# Tuning a minibinder against precorrin-2 dehydrogenase

The target is precorrin-2 dehydrogenase from Lachnoclostridium sp. An181, or possibly one domain of it: MPFPVFIRLNGKRVLIVGAGKVAQRRVCALLPFGVHITVVAPEVSEILQRYEKEGKIEIKRKRFTEQELGEQPFAVLAATDEKELNRNIALLCRKRGIFVNNASDASMCDFYFPALAKGEGIVAGVCGDGNDHRKVAQTAEKIRRCLEREDESNVFKTQRF

The starting design is a 72-residue minibinder: SESFLSGETRRILVHLLINDYIVEQVKEAKKEELKDYVKDIAKEYGYAEELSKDSVQSVVEALEDEVEKLSS

Predicted starting complex, target first:
């Protein structure tokens, strides 16, 4: 079970290898935190191209090689659809002392993306043991409800049916 | 009426989406992109087999409503 920490990422460089749905989602999640994001992939989606045009991310349109680690990024997300490539990226990061998340193998991750619950100026992160993803999601929602302000909006908060 | 995705499940998915896709990006996204985001989140958290096309649309609509509330 990993030890939970909050890390300031403003000004840090993060390398994301891959441009599939996982990579795209993590780019979106990281953008508000002032992270310098570089995506390495031979092809990228329209959404990532839009972010590049807006100056929000950098894209290197190539396959990953070890040379990309020469800049010594703060963290790497290995999120290609090739499990063996992701594994090799994680092993290279370990050798170089770079934090890595292997999107295809949780056992090769130095950090995880938790489910988040925010409210009242508080952020809570929820991680499970990997066996029940629904339980993680449900727990985060329960914590979010605990963090809601008690006001008339709770009476009028509509559950959609 | 929209039937049978529980309100609790819809809220869970909406809040997971907001955490992973910021409000401004949701407001700029095309409907087809929002549907893809819903499907991705549902798959990651084990809800994929419970989502019909109507359920995906219901989550998209709830997401748009929540984003509008957060913007006002």
């Amino acid at each position: 079970m990993p030890f939970p920490v909050f890390i300031r990422l403003n000004g840090k460089r993060v390398l994301i290898v891959g441009a599939g749905k996982v990579a795209q989602r993590r780019v979106c999640a990281l953008l508000p935190f002032g992270v310098h994001i570089t995506v390495v992939a031979p092809e990228v989606s329209e959404i990532l191209q839009r972010y590049e045009k807006e100056g929000k991310i950098e894209i290197k349109r190539k396959r990953f090689t070890e040379q990309e680690l020469g800049e010594q990024p703060f963290a790497v997300l290995a999120a290609t659809d090739e499990k063996e490539l992701n594994r090799n990226i994680a092993l290279l990061c370990r050798k170089r002392g770079i934090f890595v998340n292997n999107a295809s193998d949780a056992s090769m991750c130095d950090f995880y993306f938790p489910a988040l619950a925010k409210g009242e100026g508080i952020v809570a992160g929820v991680c499970g043991d990997g066996n029940d993803h629904r339980k993680v999601a449900q727990t985060a929602e329960k914590i979010r409800r605990c963090l809601e302000r008690e006001d008339e909006s709770n009476v009028f908060k509509t559950q959609r049916f | 009426s929209e039937s049978f995705l529980s309100g609790e499940t819809r809220r869970i998915l909406v809040h997971l989406l907001i955490n992973d896709y910021i409000v401004e990006q949701v407001k700029e996204a095309k409907k087809e992109e929002l549907k893809d985001y819903v499907k991705d989140i549902a798959k990651e958290y084990g809800y994929a087999e419970e989502l019909s096309k109507d359920s995906v649309q219901s989550v998209v609509e709830a997401l748009e409503d929540e984003v509008e509330k957060l913007s006002s």

The site is mostly helical and rich in positive charge. The binder's first helix lies against the target's Ala137, Glu141 and Arg144 and reaches a strand at Leu116. Its third helix meets the target's Lys21 and Arg25, and the following loop touches Arg134. Its second helix faces the target's Tyr51.

Every structure and binding effect described here is computed, not measured. Each trial makes one change to the parent sequence, the best design so far.

## Trial 1: Gln25 to Phe

With glutamine 25 changed to phenylalanine, predicted binding is much weaker. The glutamine, in the binder's second helix, hydrogen bonds to the target's Tyr51. The variant has no reliable bound structure, so it is only an inference that a bulky ring fits poorly here.

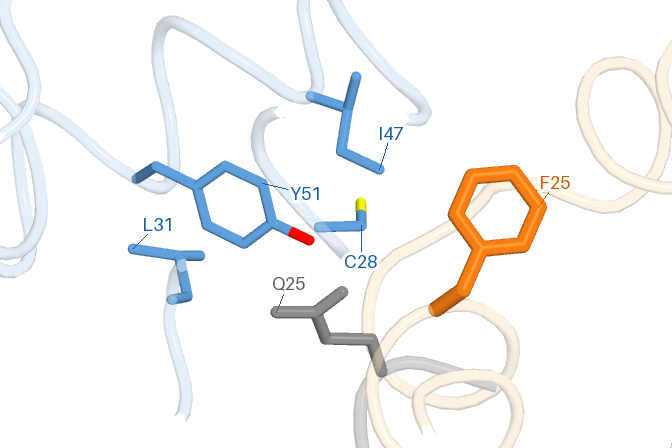
Glutamine 25 to phenylalanine near the target's Leu31 and Tyr51, with the old side chain gray, the new one orange and target residues blue. Here and below, any dashes link polar atoms that lie close in one sampled model; a bond that most other predictions lack is treated as absent in the text.

## Trial 2: Glu33 to Ile

Changing glutamate 33 to isoleucine is computed to be highly unfavorable. This third-helix residue only grazes the target's Ile47, and the variant cannot be placed with confidence. So slight a contact does not explain the loss.

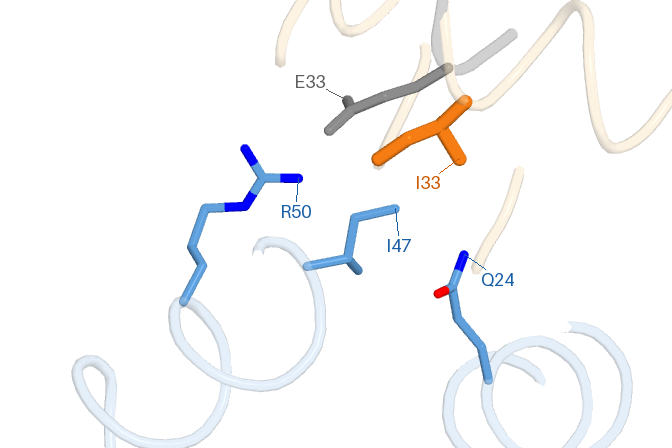
Glutamate 33 to isoleucine, overlaid on the parent's pose near the target's Gln24, Ile47 and Arg50.

## Trial 3: Arg11 to Trp

For arginine 11 to tryptophan, the predicted effect is strongly negative. From the first helix, the arginine forms a salt bridge with the target's Glu141, despite the like charge of Arg145 nearby. Tryptophan cannot form that bridge, which may be why no convincing complex emerges.

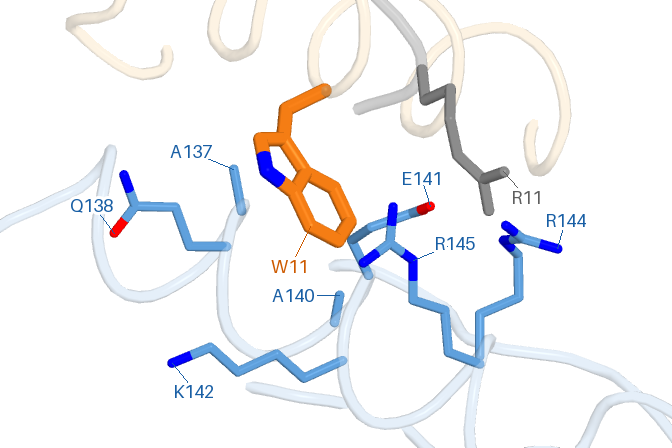
Arginine 11 to tryptophan, overlaid on the parent's pose near the target's Glu141 and Arg145.

## Trial 4: Tyr47 to Asp

Tyrosine 47 to aspartate makes predicted binding far weaker. The binder's loop tyrosine rests against the target's Arg134. An acid might seem a natural partner for arginine, but the binding mode becomes uncertain, suggesting that the broad ring matters more than a complementary charge.

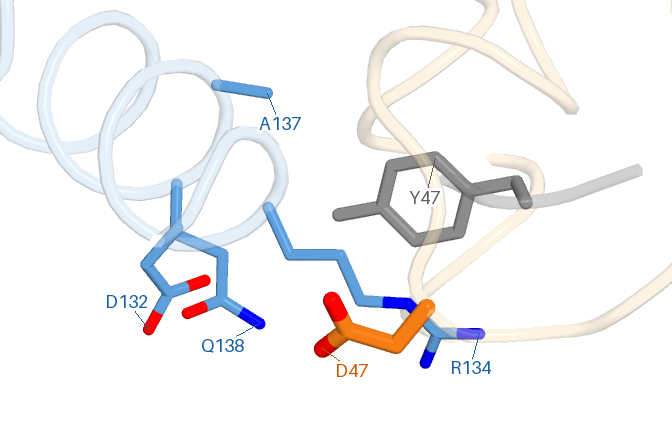
Tyrosine 47 to aspartate, overlaid on the parent's pose near the target's Arg134 and Ala137.

## Trial 5: Arg11 to Glu

Swapping arginine 11 for glutamate is computed to be very unfavorable. Reversing the charge could suit the target's Arg145, but it would also replace attraction to Glu141 with repulsion. As with tryptophan, no dependable pose results.

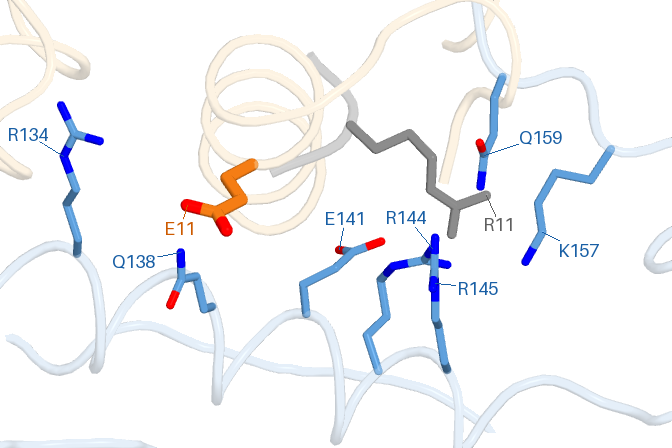
Arginine 11 to glutamate, overlaid on the parent's pose near the target's Glu141, Arg144 and Arg145.

## Trial 6: Glu44 to Asp

When glutamate 44 becomes aspartate, predicted binding is essentially unchanged. In the third helix, the glutamate pairs with the target's Arg25 and Arg26. The shorter acid keeps only the Arg25 bridge, which appears sufficient. The parent sequence stays.

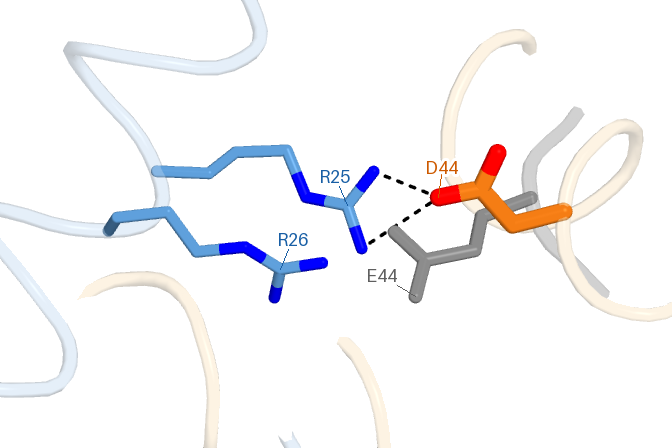
Glutamate 44 to aspartate beside the target's Arg25 and Arg26.

## Trial 7: Gln25 to Met

Glutamine 25 to methionine has a large negative predicted effect. Methionine is similar in length but lacks the amide that bonds to the target's Tyr51, and the complex is again poorly defined. Bulk alone therefore seems an incomplete account of the phenylalanine result.

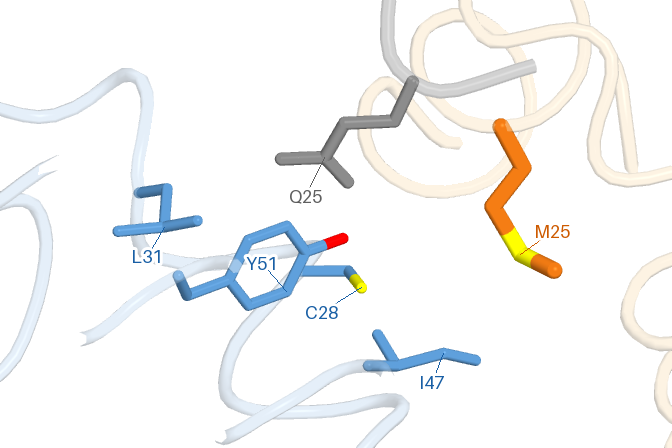
Glutamine 25 to methionine, overlaid on the parent's pose near the target's Leu31 and Tyr51.

## Trial 8: Ile22 to Gly

With isoleucine 22 changed to glycine, predicted binding is much stronger. The isoleucine, in the loop after the first helix, leans on the target's Pro32, whereas glycine makes no lasting contact. Meanwhile, the binder's Asp40 gains a salt bridge to the target's Arg25, and its Gln25 loses the hydrogen bond to Tyr51.

Glycine allows backbone angles that a branched residue resists, so the loop may let the helices settle better against the target. This variant becomes the parent sequence.

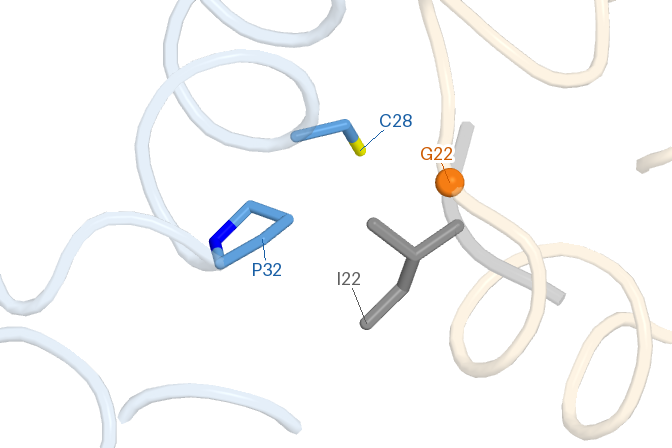
Isoleucine 22 to glycine beside the target's Cys28 and Pro32.

## Trial 9: Tyr47 to Phe

The predicted effect of tyrosine 47 to phenylalanine is neutral. The ring still lies against the target's Arg134 and now also meets Ala137. The hydroxyl looks dispensable, but removing it brings no clear gain, so tyrosine remains.

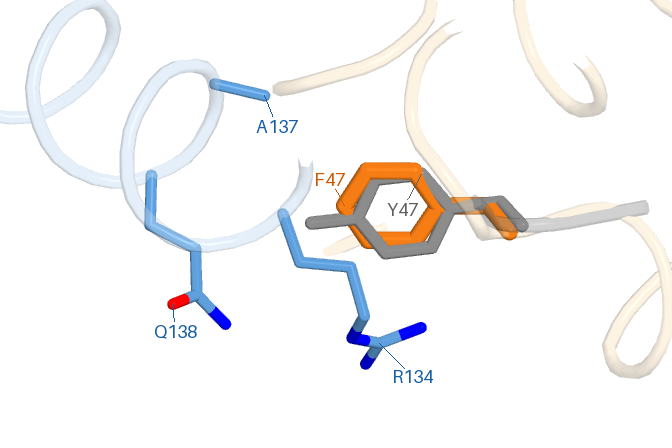
Tyrosine 47 to phenylalanine beside the target's Arg134 and Ala137.

## Trial 10: Asp40 to Leu

Replacing aspartate 40 with leucine is computed to be favorable. This third-helix position gives up its salt bridge with the target's Arg25 and instead nestles against Lys21, Val22 and Arg25. The binder's Leu16 also reaches the target's Ala137, and its Asp36 meets Lys21, though its Asp20 no longer packs against Arg25.

Lysine and arginine have long hydrocarbon stems, and covering these along with the valine is plausibly worth more than an exposed charge pair. Leu40 is carried forward.

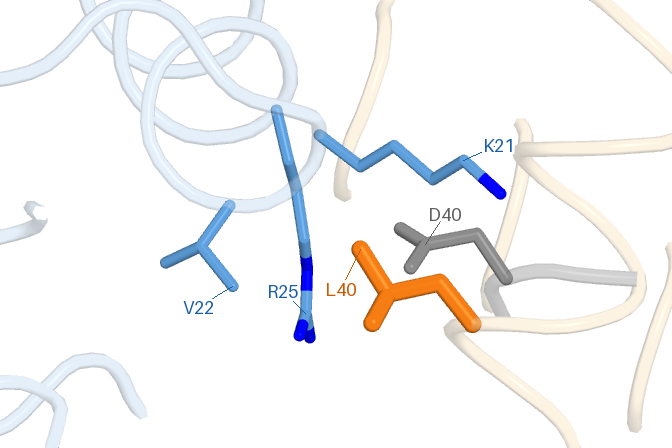
Aspartate 40 to leucine beside the target's Lys21, Val22 and Arg25.

## Trial 11: Tyr21 to Ile

Tyrosine 21 to isoleucine leaves predicted binding about the same. At the end of the first helix, the tyrosine touches the target's Arg25 and Cys28, while isoleucine reaches only Cys28. The binder's Tyr37 picks up contact with Arg25, perhaps compensating. The change is not kept.

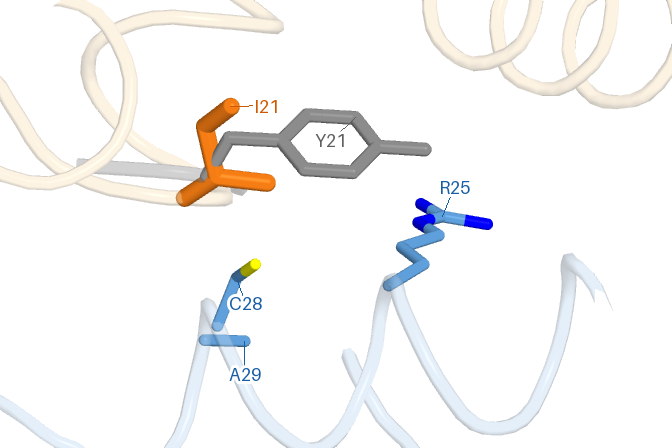
Tyrosine 21 to isoleucine beside the target's Arg25 and Cys28.

## Trial 12: Tyr47 to Phe

Tyrosine 47 to phenylalanine, now alongside Leu40, is computed to make little difference. The ring again covers the target's Arg134 and Ala137. The binder's Asp20 regains packing against the target's Arg25, while its Leu16 leaves Ala137. Either ring seems to serve, and the parent sequence stands.

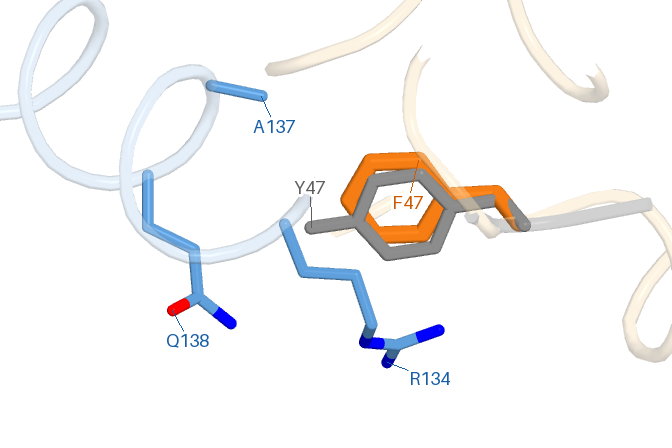
Tyrosine 47 to phenylalanine near the target's Arg134, Ala137 and Gln138.

## Trial 13: Gly46 to Lys

Predicted binding after changing glycine 46 to lysine is weaker. This loop position keeps its backbone hydrogen bond to the target's Arg134, and the lysine adds contact with His133. However, the binder's Glu50 loses its salt bridge to Arg134. The added positive charge may compete for that glutamate, or the turn may need glycine's flexibility.

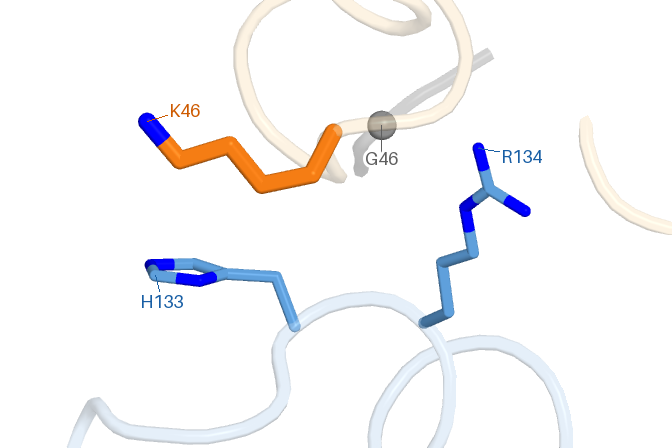
Glycine 46 to lysine beside the target's His133 and Arg134.

## Trial 14: Ala29 to Met

For alanine 29 to methionine, the predicted effect is positive. In the loop after the second helix, alanine only brushes the target's Arg50. Methionine stretches to the target's Ile47, probably a good hydrophobic match for its long, flexible chain.

The binder's Tyr37 also gains packing against the target's Lys21 and a hydrogen bond to Gln24. Some contacts go, including the salt bridge from the binder's Glu28 to the target's Lys56. Met29 joins the parent sequence.

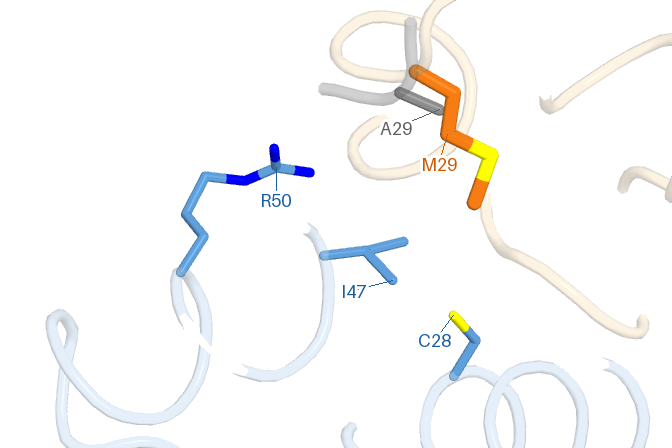
Alanine 29 to methionine beside the target's Ile47 and Arg50.

## Trial 15: Tyr21 to Ile

With Met29 in place, tyrosine 21 to isoleucine is computed to be unfavorable. Isoleucine again keeps the target's Cys28 and loses Arg25, but this time no neighbor gains contact with that arginine. The binder's His15 also loses its hydrogen bonds to the target's Glu141 and Arg144, and like charges draw closer along the first helix. A change tolerated in one parent sequence can be costly in another.

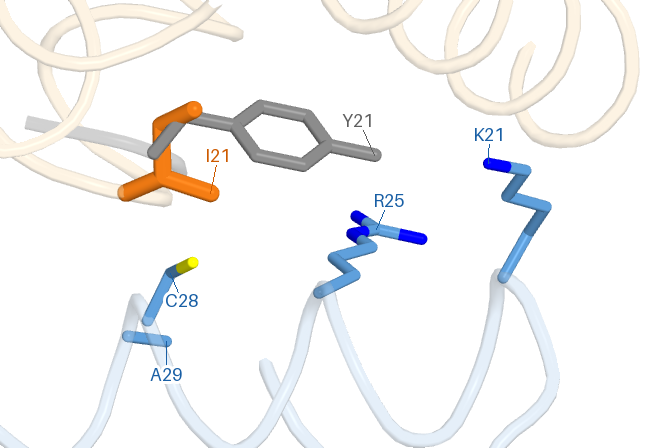
Tyrosine 21 to isoleucine near the target's Lys21, Arg25 and Cys28.

## Trial 16: Gln25 to Thr

Changing glutamine 25 to threonine makes predicted binding weaker. By now the glutamine only skims the target's Cys28, Leu31 and Tyr51. Threonine restores a hydrogen bond to Tyr51, but the binder's Met29 loses its hold on Ile47. Forming that bond with a short, branched side chain may shift the neighboring loop out of position.

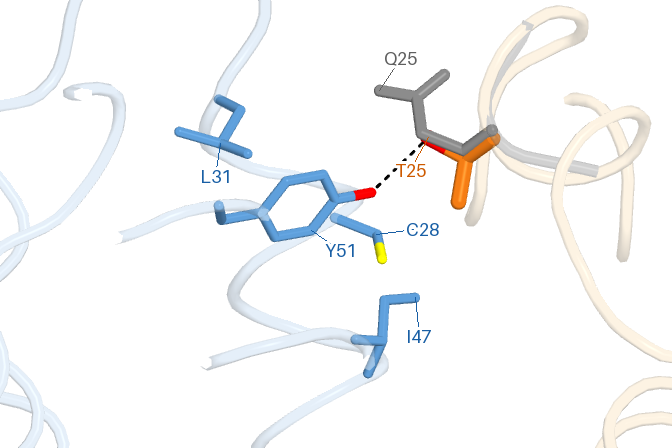
Glutamine 25 to threonine beside the target's Cys28, Ile47 and Tyr51.

## Trial 17: Tyr37 to Lys

Tyrosine 37 to lysine has a negative predicted effect. From the third helix, both residues hydrogen bond to the target's Gln24, but only tyrosine packs against Lys21. Trading that ring for a positive charge near another lysine is the likely cost.

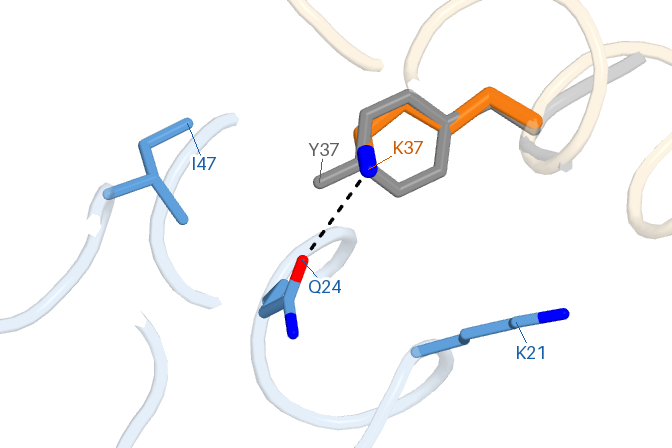
Tyrosine 37 to lysine beside the target's Lys21 and Gln24.

## Trial 18: Asn19 to Glu

When asparagine 19 becomes glutamate, predicted binding hardly moves. The first-helix asparagine hydrogen bonds to the backbone of the target's Leu116. Glutamate still touches Leu116 but exchanges that bond for packing and a salt bridge with Lys118. The trade seems even, and asparagine stays.

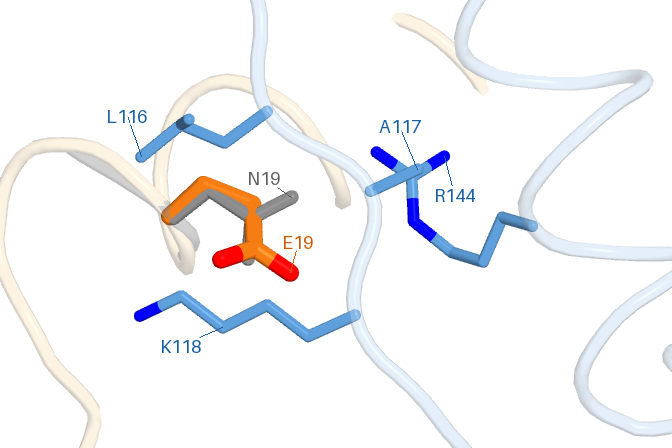
Asparagine 19 to glutamate beside the target's Leu116 and Lys118.

## Trial 19: Tyr47 to Arg

Tyrosine 47 to arginine is computed to be strongly unfavorable. The new side chain still lies against the target's Arg134 and adds a hydrogen bond to its backbone, but brings like charges together. Repulsion may contribute, although aspartate also fares badly here, so the missing aromatic ring is the common thread.

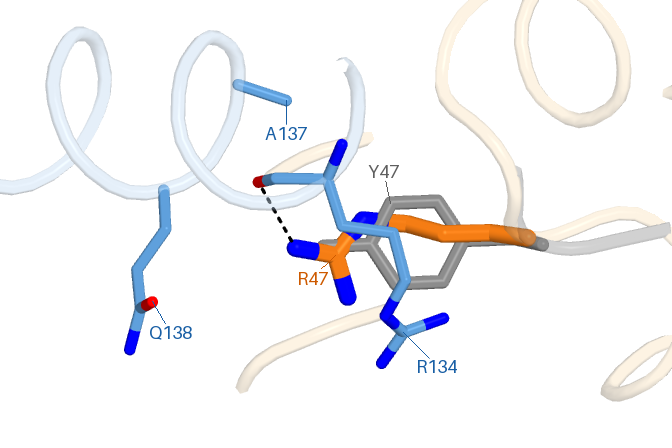
Tyrosine 47 to arginine beside the target's Arg134 and Gln138.

## What this target wants

The best design comes from trial 14 and combines isoleucine 22 to glycine, aspartate 40 to leucine and alanine 29 to methionine. Its interface is confidently modelled, and its predicted binding is much stronger than that of the starting design.

Its sequence is: SESFLSGETRRILVHLLINDYGVEQVKEMKKEELKDYVKLIAKEYGYAEELSKDSVQSVVEALEDEVEKLSS

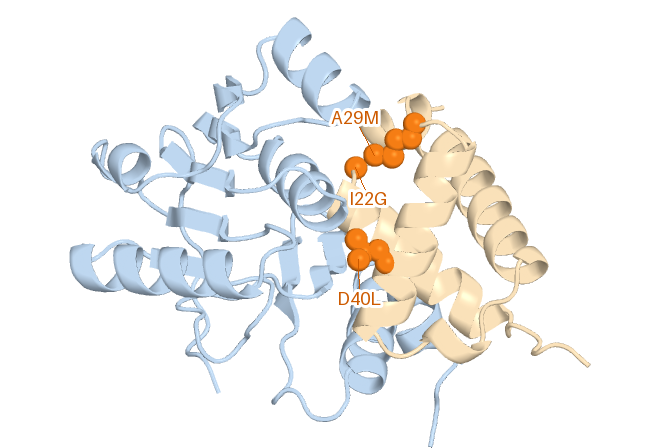
The final complex, with the target pale blue, the binder pale orange and side chains that differ from the start as orange spheres.

The predictions favor covering the target's positive side chains with hydrophobic and aromatic ones. That means leucine at binder position 40 against Lys21, Val22 and Arg25, tyrosines at 21 and 37 against Arg25 and Lys21, and tyrosine or phenylalanine at 47 against Arg134. They also favor methionine at 29 to reach the target's Ile47, and glycine at loop positions 22 and 46.

Polar contacts complete the modelled interface. The binder's Asp20 and Glu44 pair with the target's Arg25, its Glu50 with Arg134, and its His15 with Glu141 and Arg144. Either acid works at binder position 44, and asparagine or glutamate at 19. The binder's Arg11, Gln25 and Glu33 outperform every replacement tried, though their final contacts do not explain why.

The predictions argue against either charge at binder position 47, lysine at 37 or 46, and giving up good packing for an extra hydrogen bond.